Student: The target is a Knr4/Smi1-like domain-containing protein from Streptomycetaceae, with this sequence: MIENMLPFLGRPTLNNNIEEDWEEFETNFQIALPHDYKTFTSAYGPGQVRGHVIFFHPKAPRESESLSLSHEIEETADSYRDIRALDPSLVPWPIYPEPGWLIPIAREIRGDQLLLRVGATGTSNPSLILDWHHGWHEYSMSFTEFMEAGLSGTLDPPFFFAETNPGVAGFFRLGRVES

The starting binder is a nanobody, with this sequence: QVQLQESGGGLVMTGGSLRLSCAVSGRTFGIGAMAWFRQAPGKEREFVSGMVLEDDYTYSADSVKDRFTISRDKTKNTVYLQMNSLKPEDTAVYYCAAAEPSGRRYWLIRKGYDYWGQGTQVTVSS

This is the structural model for those sequences.
């Protein structure tokens, strides 16, 4: 729930309608995303957590390359294909649009990436995959559980680090979204 | 505003060794990885060896992993490629490259690299 994130992120400032944000996107990509992830994204918008993690948004325009979820999906797929061609063991996951592809939902400024693994047809629990610069890690938890553990400092390996500038914390919304 | 300058190339006999250097100058803050690529005549530029600067993690292509070693001197902002047991098929122009982090395992692929040197020729003769 968003309430569990308020102590860490503050109140969301976008508060878009979830169906308006996501229906076209889910149809176009032929996926069904977890409700808690969609709720978070529509409430907070595209933005930056603790100055170093960027979350993408389905309604960020493609010209906002660093914020657009659709652009990130395509760029991640292109990159992973090149890496898999170099060495298949470096990307042991399906790559968009292959069945079971991972949805890139956030990027950390030092080069790590967070991806969402959704179960087929609602019979599997979702999990989060960390693309950790020289390896991979899977967190068997919901998006909400991941965010709570990450923001409270109990996640191993970590994804969110402590902000070293005490004047910068929480969620900072970036860019704009199309209506 | 990042400039990369390779040096250390030249002519060497099969079985010989060379050490390439890549000096980094200009605005170097925010660089997350450095790598060596090479391009033989008529071929595409290919990844040779790369390094993540945060923790000095390295990866080298299978064709060179037992013979080439990437390293750096943190105090000089210089990256090296030690090339041992050179073969004629190692003949190429060698390029140093640097990247700002962009996710997607950026440091393992050509398009992940933002800055490139002019290259240095390595020629391995029999």
């Amino acid at each position: 729930m968003i309430e569990n994130m308020l102590p860490f992120l503050g109140r969301p400032t976008l508060n878009n309608n979830i169906e308006e944000d996501w229906e076209e996107f889910e149809t176009n990509f032929q996926i069904a995303l977890p409700h808690d992830y969609k709720t978070f994204t529509s409430a907070y918008g595209p933005g930056q957590v603790r100055g170093h993690v960027i979350f993408f948004h389905p309604k960020a325009p493609r010209e906002s390359e660093s914020l657009s979820l659709s652009h990130e999906i395509e760029e991640t797929a292109d990159s992973y294909r090149d890496i898999r061609a170099l060495d298949p063991s470096l990307v042991p996951w399906p790559i968009y649009p292959e069945p079971g592809w991972l949805i890139p939902i956030a990027r950390e400024i030092r080069g790590d990436q967070l991806l969402l693994r959704v179960g087929a047809t609602g019979t599997s629990n979702p999990s989060l995959i960390l693309d950790w610069h020289h390896g991979w890690h899977e967190y068997s938890m919901s998006f909400t559980e991941f965010m709570e553990a990450g923001l409270s400092g109990t996640l191993d390996p970590p994804f969110f680090f402590a902000e070293t500038n005490p004047g910068v914390a929480g969620f900072f919304r970036l860019g704009r979204v199309e209506s | 505003q990042v400039q990369l300058q390779e040096s250390g190339g030249g002519l060497v006999m099969t079985g010989g060794s060379l050490r390439l250097s890549c000096a980094v100058s200009g605005r170097t803050f925010g660089i997350g990885a450095m790598a060596w690529f090479r391009q033989a005549p008529g071929k595409e530029r290919e990844f040779v060896s790369g390094m993540v600067l945060e923790d000095d993690y390295t990866y080298s292509a299978d064709s060179v992993k037992d013979r080439f070693t990437i390293s750096r001197d943190k105090t000089k902002n210089t990256v090296y490629l030690q090339m041992n047991s050179l073969k004629p098929e190692d003949t190429a122009v060698y390029y140093c490259a640097a990247a700002e982090p962009s996710g997607r395992r950026y440091w393992l692929i050509r398009k992940g690299y933002d800055y490139w040197g002019q290259g240095t020729q390595v020629t391995v003769s029999s």

What does the site look like?

Tutor: A helical stretch of the target offers acidic E72, E75 and D82, polar T76 and S79, and hydrophobic I83 and L86. Its strands contribute R107, Q113, D131 and W136, and its loops D87, L90, R110, H133 and H134. The nanobody meets them mainly through its CDR2 and CDR3 loops. Numbering is sequential along each chain, with no antibody scheme. All the structures and binding effects here come from computed predictions, not laboratory measurements.

Student: Each step is compared with the parent, the best design so far. Is the replacement R105A bad news for binding?

Tutor: Yes, it is predicted to be very bad news. The binder's R105 lies against the target's I83, D131 and W136, forms a salt bridge with D131 and hydrogen-bonds to the backbone of G135. With alanine, no reliable binding arrangement emerges. Presumably a methyl group is too small to cover this partly hydrophobic, partly acidic patch.

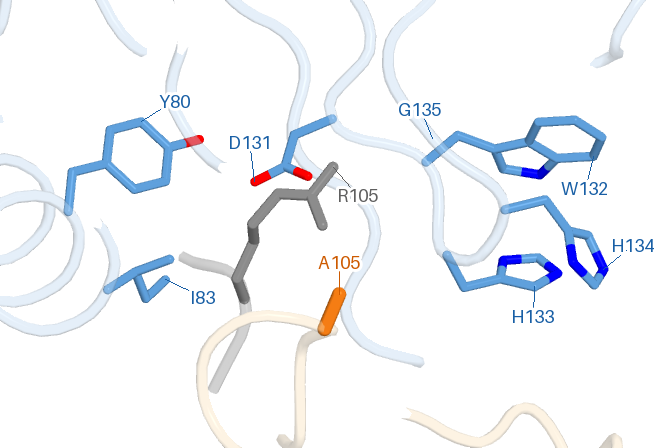
R105A near target I83, D131 and G135, with the old side chain gray, the new one orange and target residues blue. Each close-up shows one of several predicted models, with close polar atoms joined by dashes; the text goes by what most predictions agree on, which may be fewer bonds.

Student: After S102Y+R104L+W107F, does the binder attach better than before?

Tutor: Yes, it is predicted to attach better, and this becomes the parent. Binder S102 only grazes target R107, whereas Y102 rests against target R110, and both Y102 and its neighbour G103 make backbone hydrogen bonds with R110. At binder position 104, arginine pairs with target E72 but sits near the like charge of target R107; leucine instead covers the target's I83, D131 and W136, the patch previously held by binder R105. Binder F107 has no lasting contact, giving up the tryptophan's hydrogen bond to the target's H133 backbone, while binder Y106 gains one to target R107. The loop seems to settle differently, and no single replacement can take the credit.

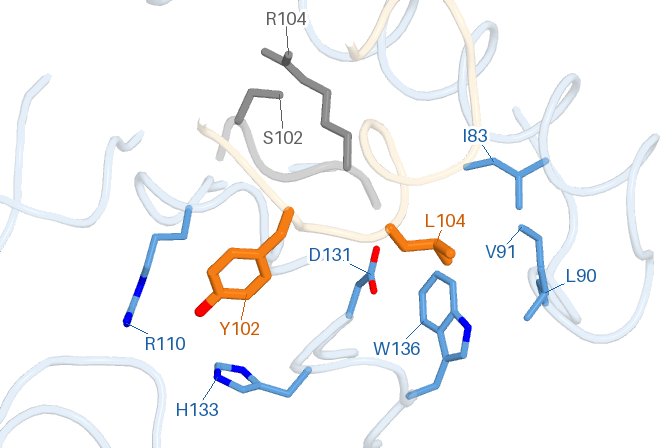
R104L and S102Y near target I83, R110, D131 and W136, with the old binder overlaid on the new pose.

Student: Is Y106H a gain or a loss?

Tutor: A predicted loss, so the parent stays. Binder Y106 hydrogen-bonds to target R107 and lies against that residue and G111. Histidine only brushes target G111, which suggests that the smaller ring lacks the reach.

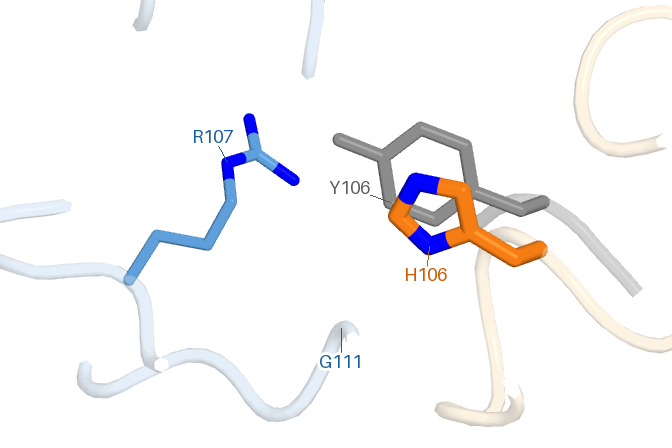
Y106H beside target R107 and G111.

Student: How does the binder replacement I109R stack up against the parent?

Tutor: Ahead of it in predicted binding. The isoleucine rests on the target's S79, D82 and I83. Arginine still lies along S79 and D82, but adds a hydrogen bond to the first and a salt bridge to the second. A long, positive side chain probably suits this polar, acidic part of the helix better. Elsewhere, binder Y102 and F107 gain contact with target H133 and H134 respectively, while binder F47 and Y59 leave target L86. I109R is carried forward into the new parent.

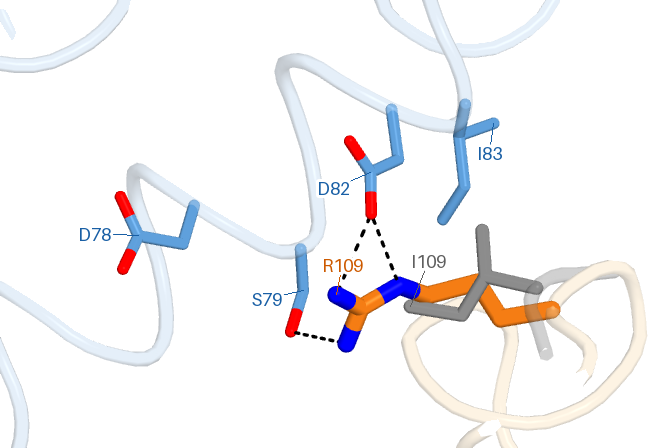
I109R beside target D78, S79, D82 and I83.

Student: Is Y102S+R105A+R109Y bad news for binding?

Tutor: Yes, the prediction is far worse. In the parent, Y102 holds target R110 and H133, and R109 pairs with target D82. Binder R105 now forms a salt bridge with target E72 and hydrogen bonds with T76 and Q113. With all three replaced, the binder cannot be placed with confidence, so the damage cannot be divided among them.

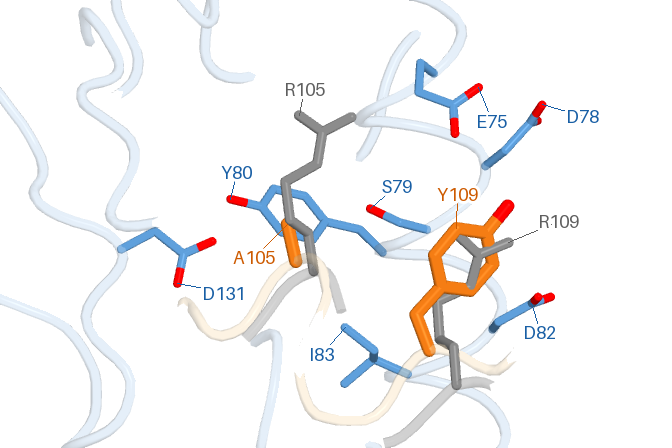
R105A and R109Y near target E75, S79, D82 and D131.

Student: Does the binder attach better after Y59G+L104P+Y106L?

Tutor: No, it is expected to attach far less well. The parent's Y59 contacts target D87 and L90, its L104 covers the patch around target I83, and its Y106 touches target G111. The variant has no dependable pose. Glycine removes a side chain and proline restricts the backbone, so either might unsettle the fit, but neither is isolated here.

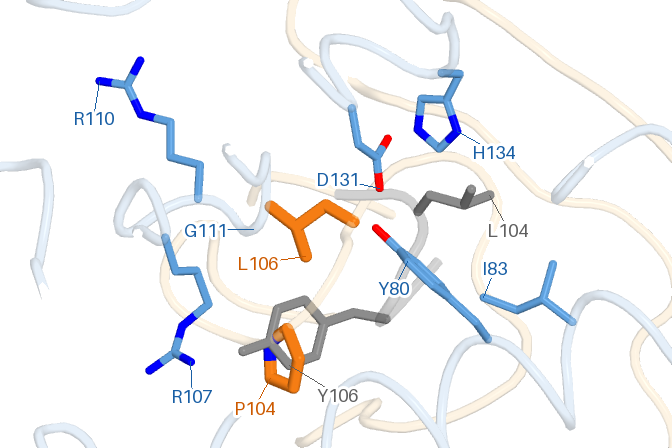
L104P and Y106L near target I83, R107, G111 and D131, with the variant overlaid on the earlier design's pose.

Student: Would you call Y102Q a gain or a loss?

Tutor: A large predicted loss. The tyrosine lies against target R110 and H133 and hydrogen-bonds to H133, while its backbone bonds to target R110 and H134. Glutamine keeps no stable contact, and binder P101 also leaves R110. A flexible polar chain apparently cannot stand in for the broad ring.

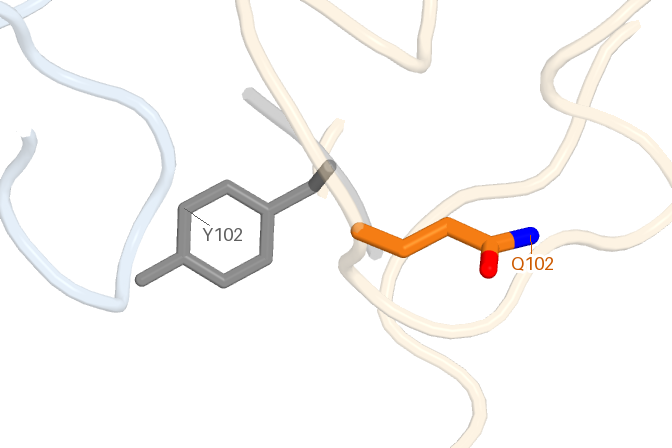
Y102Q, with the old binder overlaid on the new pose and no target residue near enough to draw.

Student: How does Y102R compare with the parent?

Tutor: Far behind it in the predictions. Arginine holds none of the tyrosine's contacts. Binder G103 also loses its backbone bond with target R110, and binder L104 leaves target I83. Repulsion from R110 might contribute, but neutral glutamine also fares badly, so the missing tyrosine is the simpler explanation.

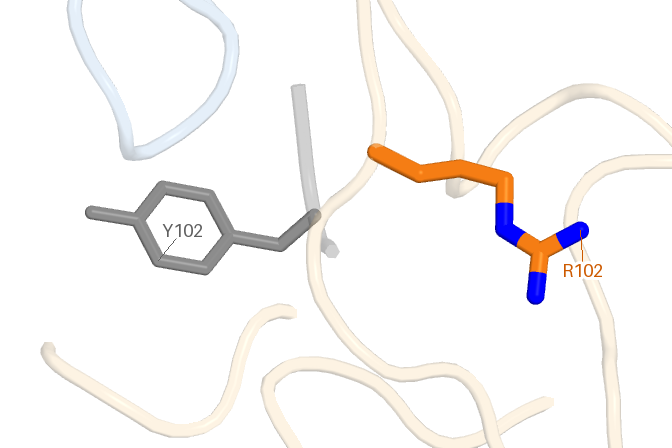
Y102R, with the old binder overlaid on the new pose and no target residue within drawing range.

Student: Is L108V bad news?

Tutor: Yes, predicted binding is weaker. Binder L108 touches target L86, and valine touches both L86 and I83. The contacts do not explain this loss, and touching more residues need not mean a better fit.

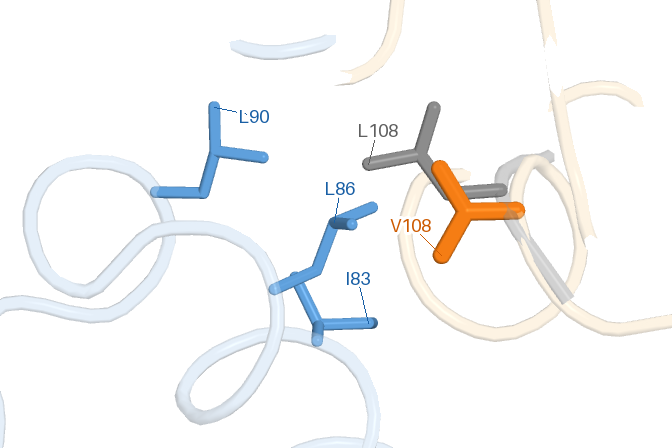
L108V beside target I83, L86 and L90.

Student: After Y59R+L104R+R109Y, is attachment any better?

Tutor: No, it is computed to be much poorer. Binder R59 turns the tyrosine's hydrogen bond with target D87 into a salt bridge, and binder R104 forms another with target D131, though it lacks the leucine's contact with I83. Binder Y109 still lies on target S79 and D82, but without the arginine's hydrogen bond and salt bridge. Binder R105 also loses its packing against target R107 and Q113. The new charge pairs apparently do not repay what is given up.

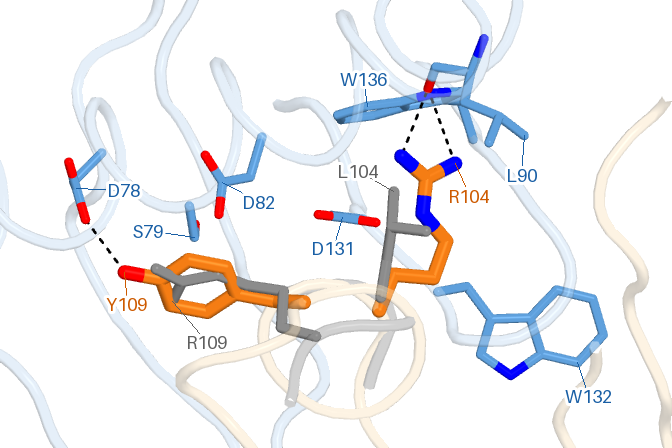
L104R and R109Y near target S79, D82, L90, D131 and W136.

Student: Is Y102D a gain or a loss for binding?

Tutor: A heavy loss, as modelled. Aspartate keeps the backbone bond with target R110 but loses the ring's packing against R110 and H133, and it puts a negative charge near target D112. That backbone bond alone seems insufficient. As with glutamine and arginine, the aromatic surface is missing.

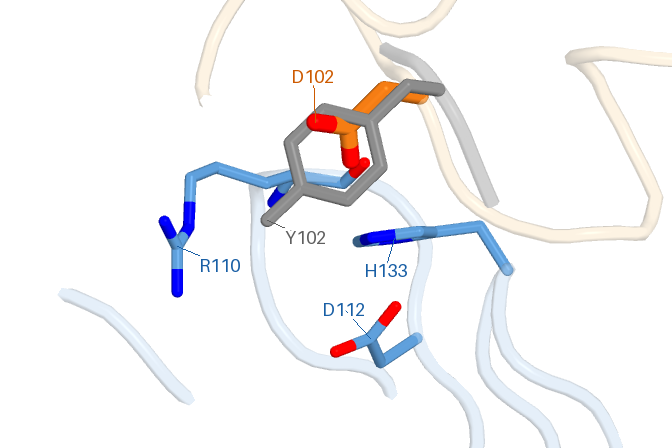
Y102D beside target R110, D112 and H133.

Student: Where does V52T+R105A+Y106F stand against the parent?

Tutor: Far behind on predicted binding. Binder T52 touches target H134 just as valine does, and the ring at binder position 106 moves from target G111 to target R107. Binder A105 touches target Y80 but has none of the arginine's bonds to E72, T76 and Q113. Losing that network is a plausible cause, although the other replacements may contribute.

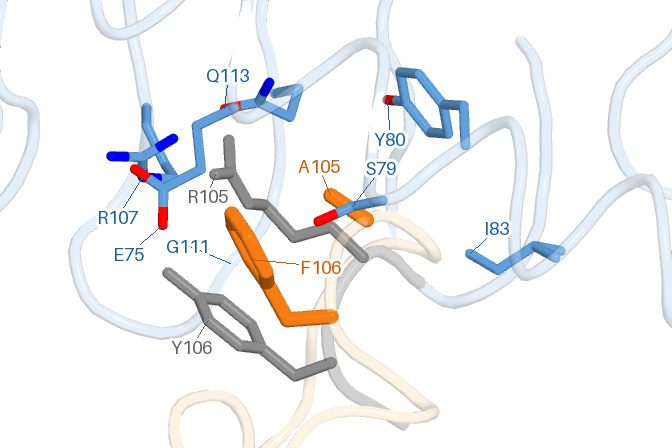
R105A and Y106F near target Y80, R107, G111 and Q113.

Student: Is Y102S+L104M+F107W bad news for the binder?

Tutor: Yes, predicted binding falls sharply, and the pose shifts. Binder S102 has no lasting contact, and M104 leaves the leucine's patch for target T76, S79, Y80 and Q113. Binder W107 touches target H134, as phenylalanine does. Meanwhile binder R105 loses its bonds to target E72 and T76 and moves onto I83. This resembles the starting arrangement, suggesting that positions 104 and 105 can trade places depending on the loop's sequence.

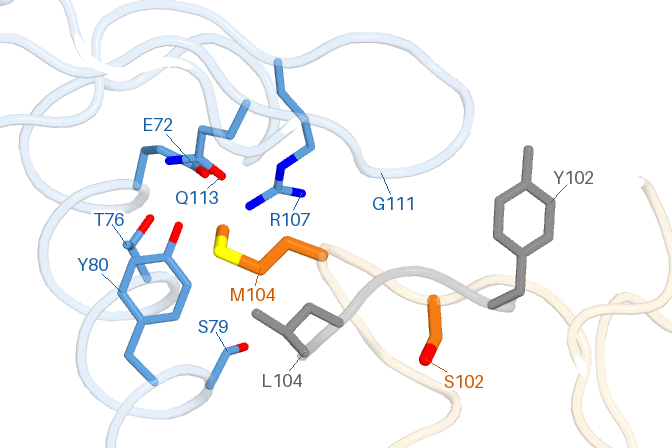
L104M and Y102S near target T76, S79, Y80 and Q113, with the old binder overlaid on the new pose.

Student: Does Y57H make the binder attach better?

Tutor: No, it is predicted to attach much less well. Binder Y57 rests against target H134, whereas histidine hydrogen-bonds to target D87. Binder Y59 loses its own bond to D87, and binder Y102 loses its backbone bond with target R110, despite gaining a different hydrogen bond there. Y57 may therefore help keep both loops seated.

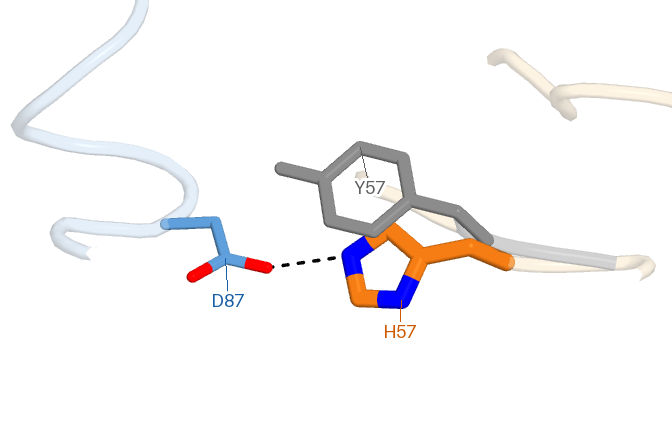
Y57H beside target D87, with the old binder overlaid on the new pose.

Student: Does Y106G count as a gain or a loss?

Tutor: As a large computed loss. Glycine gives up the tyrosine's contact with target G111, and neighbouring binder R105 stops packing against target R107 and Q113. Taken with the histidine result, this suggests that a full-sized ring helps support this part of the loop. Glycine may also make it too flexible.

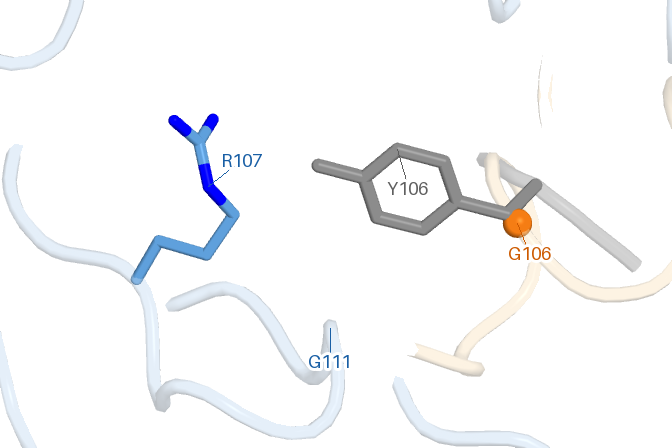
Y106G beside target R107 and G111.

Student: How does P101I+L104M+F107R measure up to the parent?

Tutor: It is predicted to fall far behind. Binder I101 keeps the proline's contact with target R110, and M104 keeps the leucine's patch while adding target Y80. The arginine at binder position 107 exchanges packing against target H134 for a hydrogen bond to the H133 backbone. Farther away, binder Y59 loses its hold on target D87 and L90. That may matter, but it cannot be assigned to one replacement.

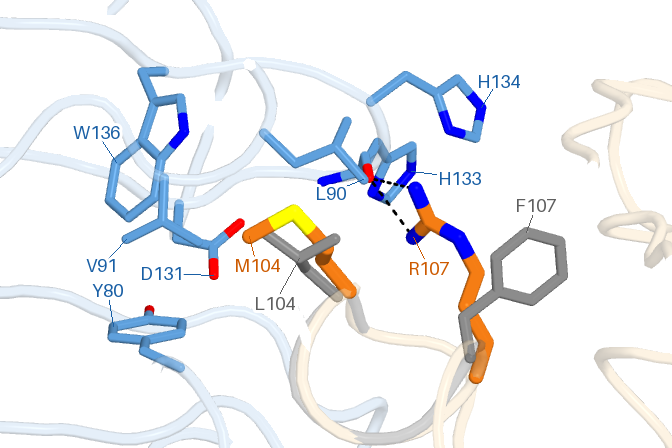
L104M and F107R near target Y80, D131, H133, H134 and W136.

Student: Is F107S bad news for binding?

Tutor: Yes, the expected loss is large. Binder F107 lies against target H134, while serine merely grazes target I83. Binder Y59 again loses target D87 and L90, this time after a single replacement. I infer that the ring at binder position 107 helps position CDR2 as well as touching the target.

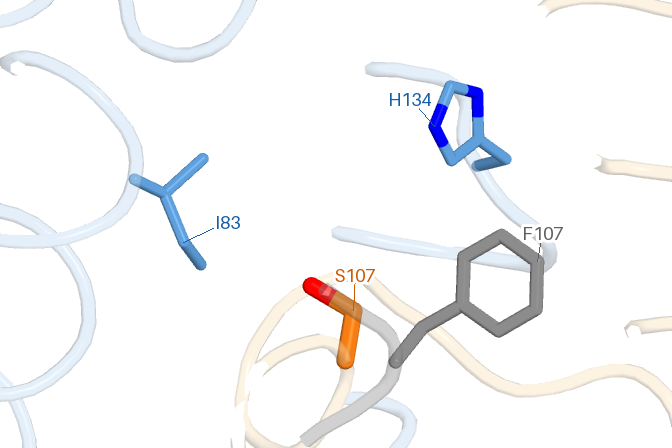
F107S beside target I83 and H134.

Student: After Y102F+L104I+R105S, does the binder attach better?

Tutor: No, modelled attachment is far weaker. Binder F102 keeps the packing against target R110 and H133 and the backbone bond with R110, but lacks the hydrogen bonds to H133 and H134. Binder I104 retains target I83 and D131, loses W136, and adds L90 and a backbone bond with H133. Binder S105 makes only glancing contacts in place of the arginine's salt bridge and hydrogen bonds. That is the biggest chemical change, though its share of the loss is unknown.

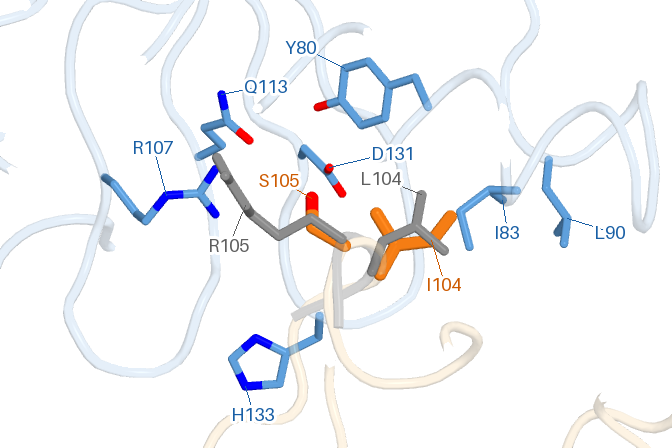
R105S and L104I near target I83, L90, Q113, D131 and H133.

Student: Which design is best overall?

Tutor: The one carrying S102Y+R104L+W107F+I109R. It is predicted to bind far better than the start, with a confidently modelled interface. Its sequence is: QVQLQESGGGLVMTGGSLRLSCAVSGRTFGIGAMAWFRQAPGKEREFVSGMVLEDDYTYSADSVKDRFTISRDKTKNTVYLQMNSLKPEDTAVYYCAAAEPYGLRYFLRRKGYDYWGQGTQVTVSS

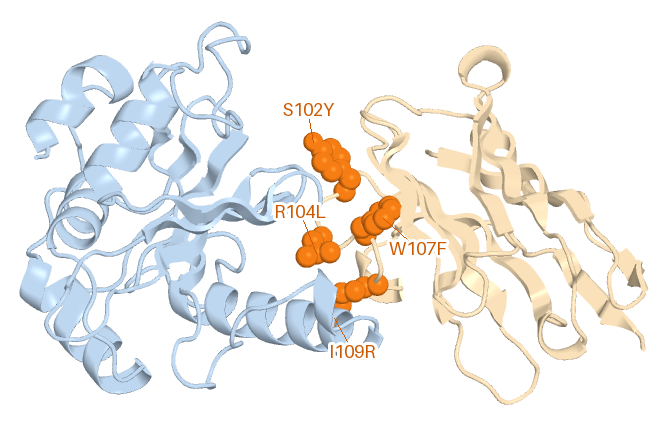
The whole final complex, with the target pale blue, the binder pale orange and side chains that differ from the start as orange spheres.

Student: What does this target want from a binder?

Tutor: The predictions favor a CDR3 that matches each patch of the site. They favor tyrosine at binder position 102, against target R110 and H133, with its backbone and that of binder G103 bonded to R110. Leucine at binder position 104 covers target I83, D131 and W136, although it is never changed alone. Arginines at binder positions 105 and 109 reach the target's acidic E72 and D82 and hydrogen-bond to their polar neighbours.

Around that core, the predictions favor keeping the binder's aromatic residues: Y57 and F107 against target H134, Y106 against target G111, and Y59, changed only in combinations, against target D87 and L90. At binder position 108, beside target L86, they prefer leucine to valine. They disfavor exchanging those rings for smaller or charged side chains, shortening binder R105, and adding salt bridges at the cost of existing packing and hydrogen bonds.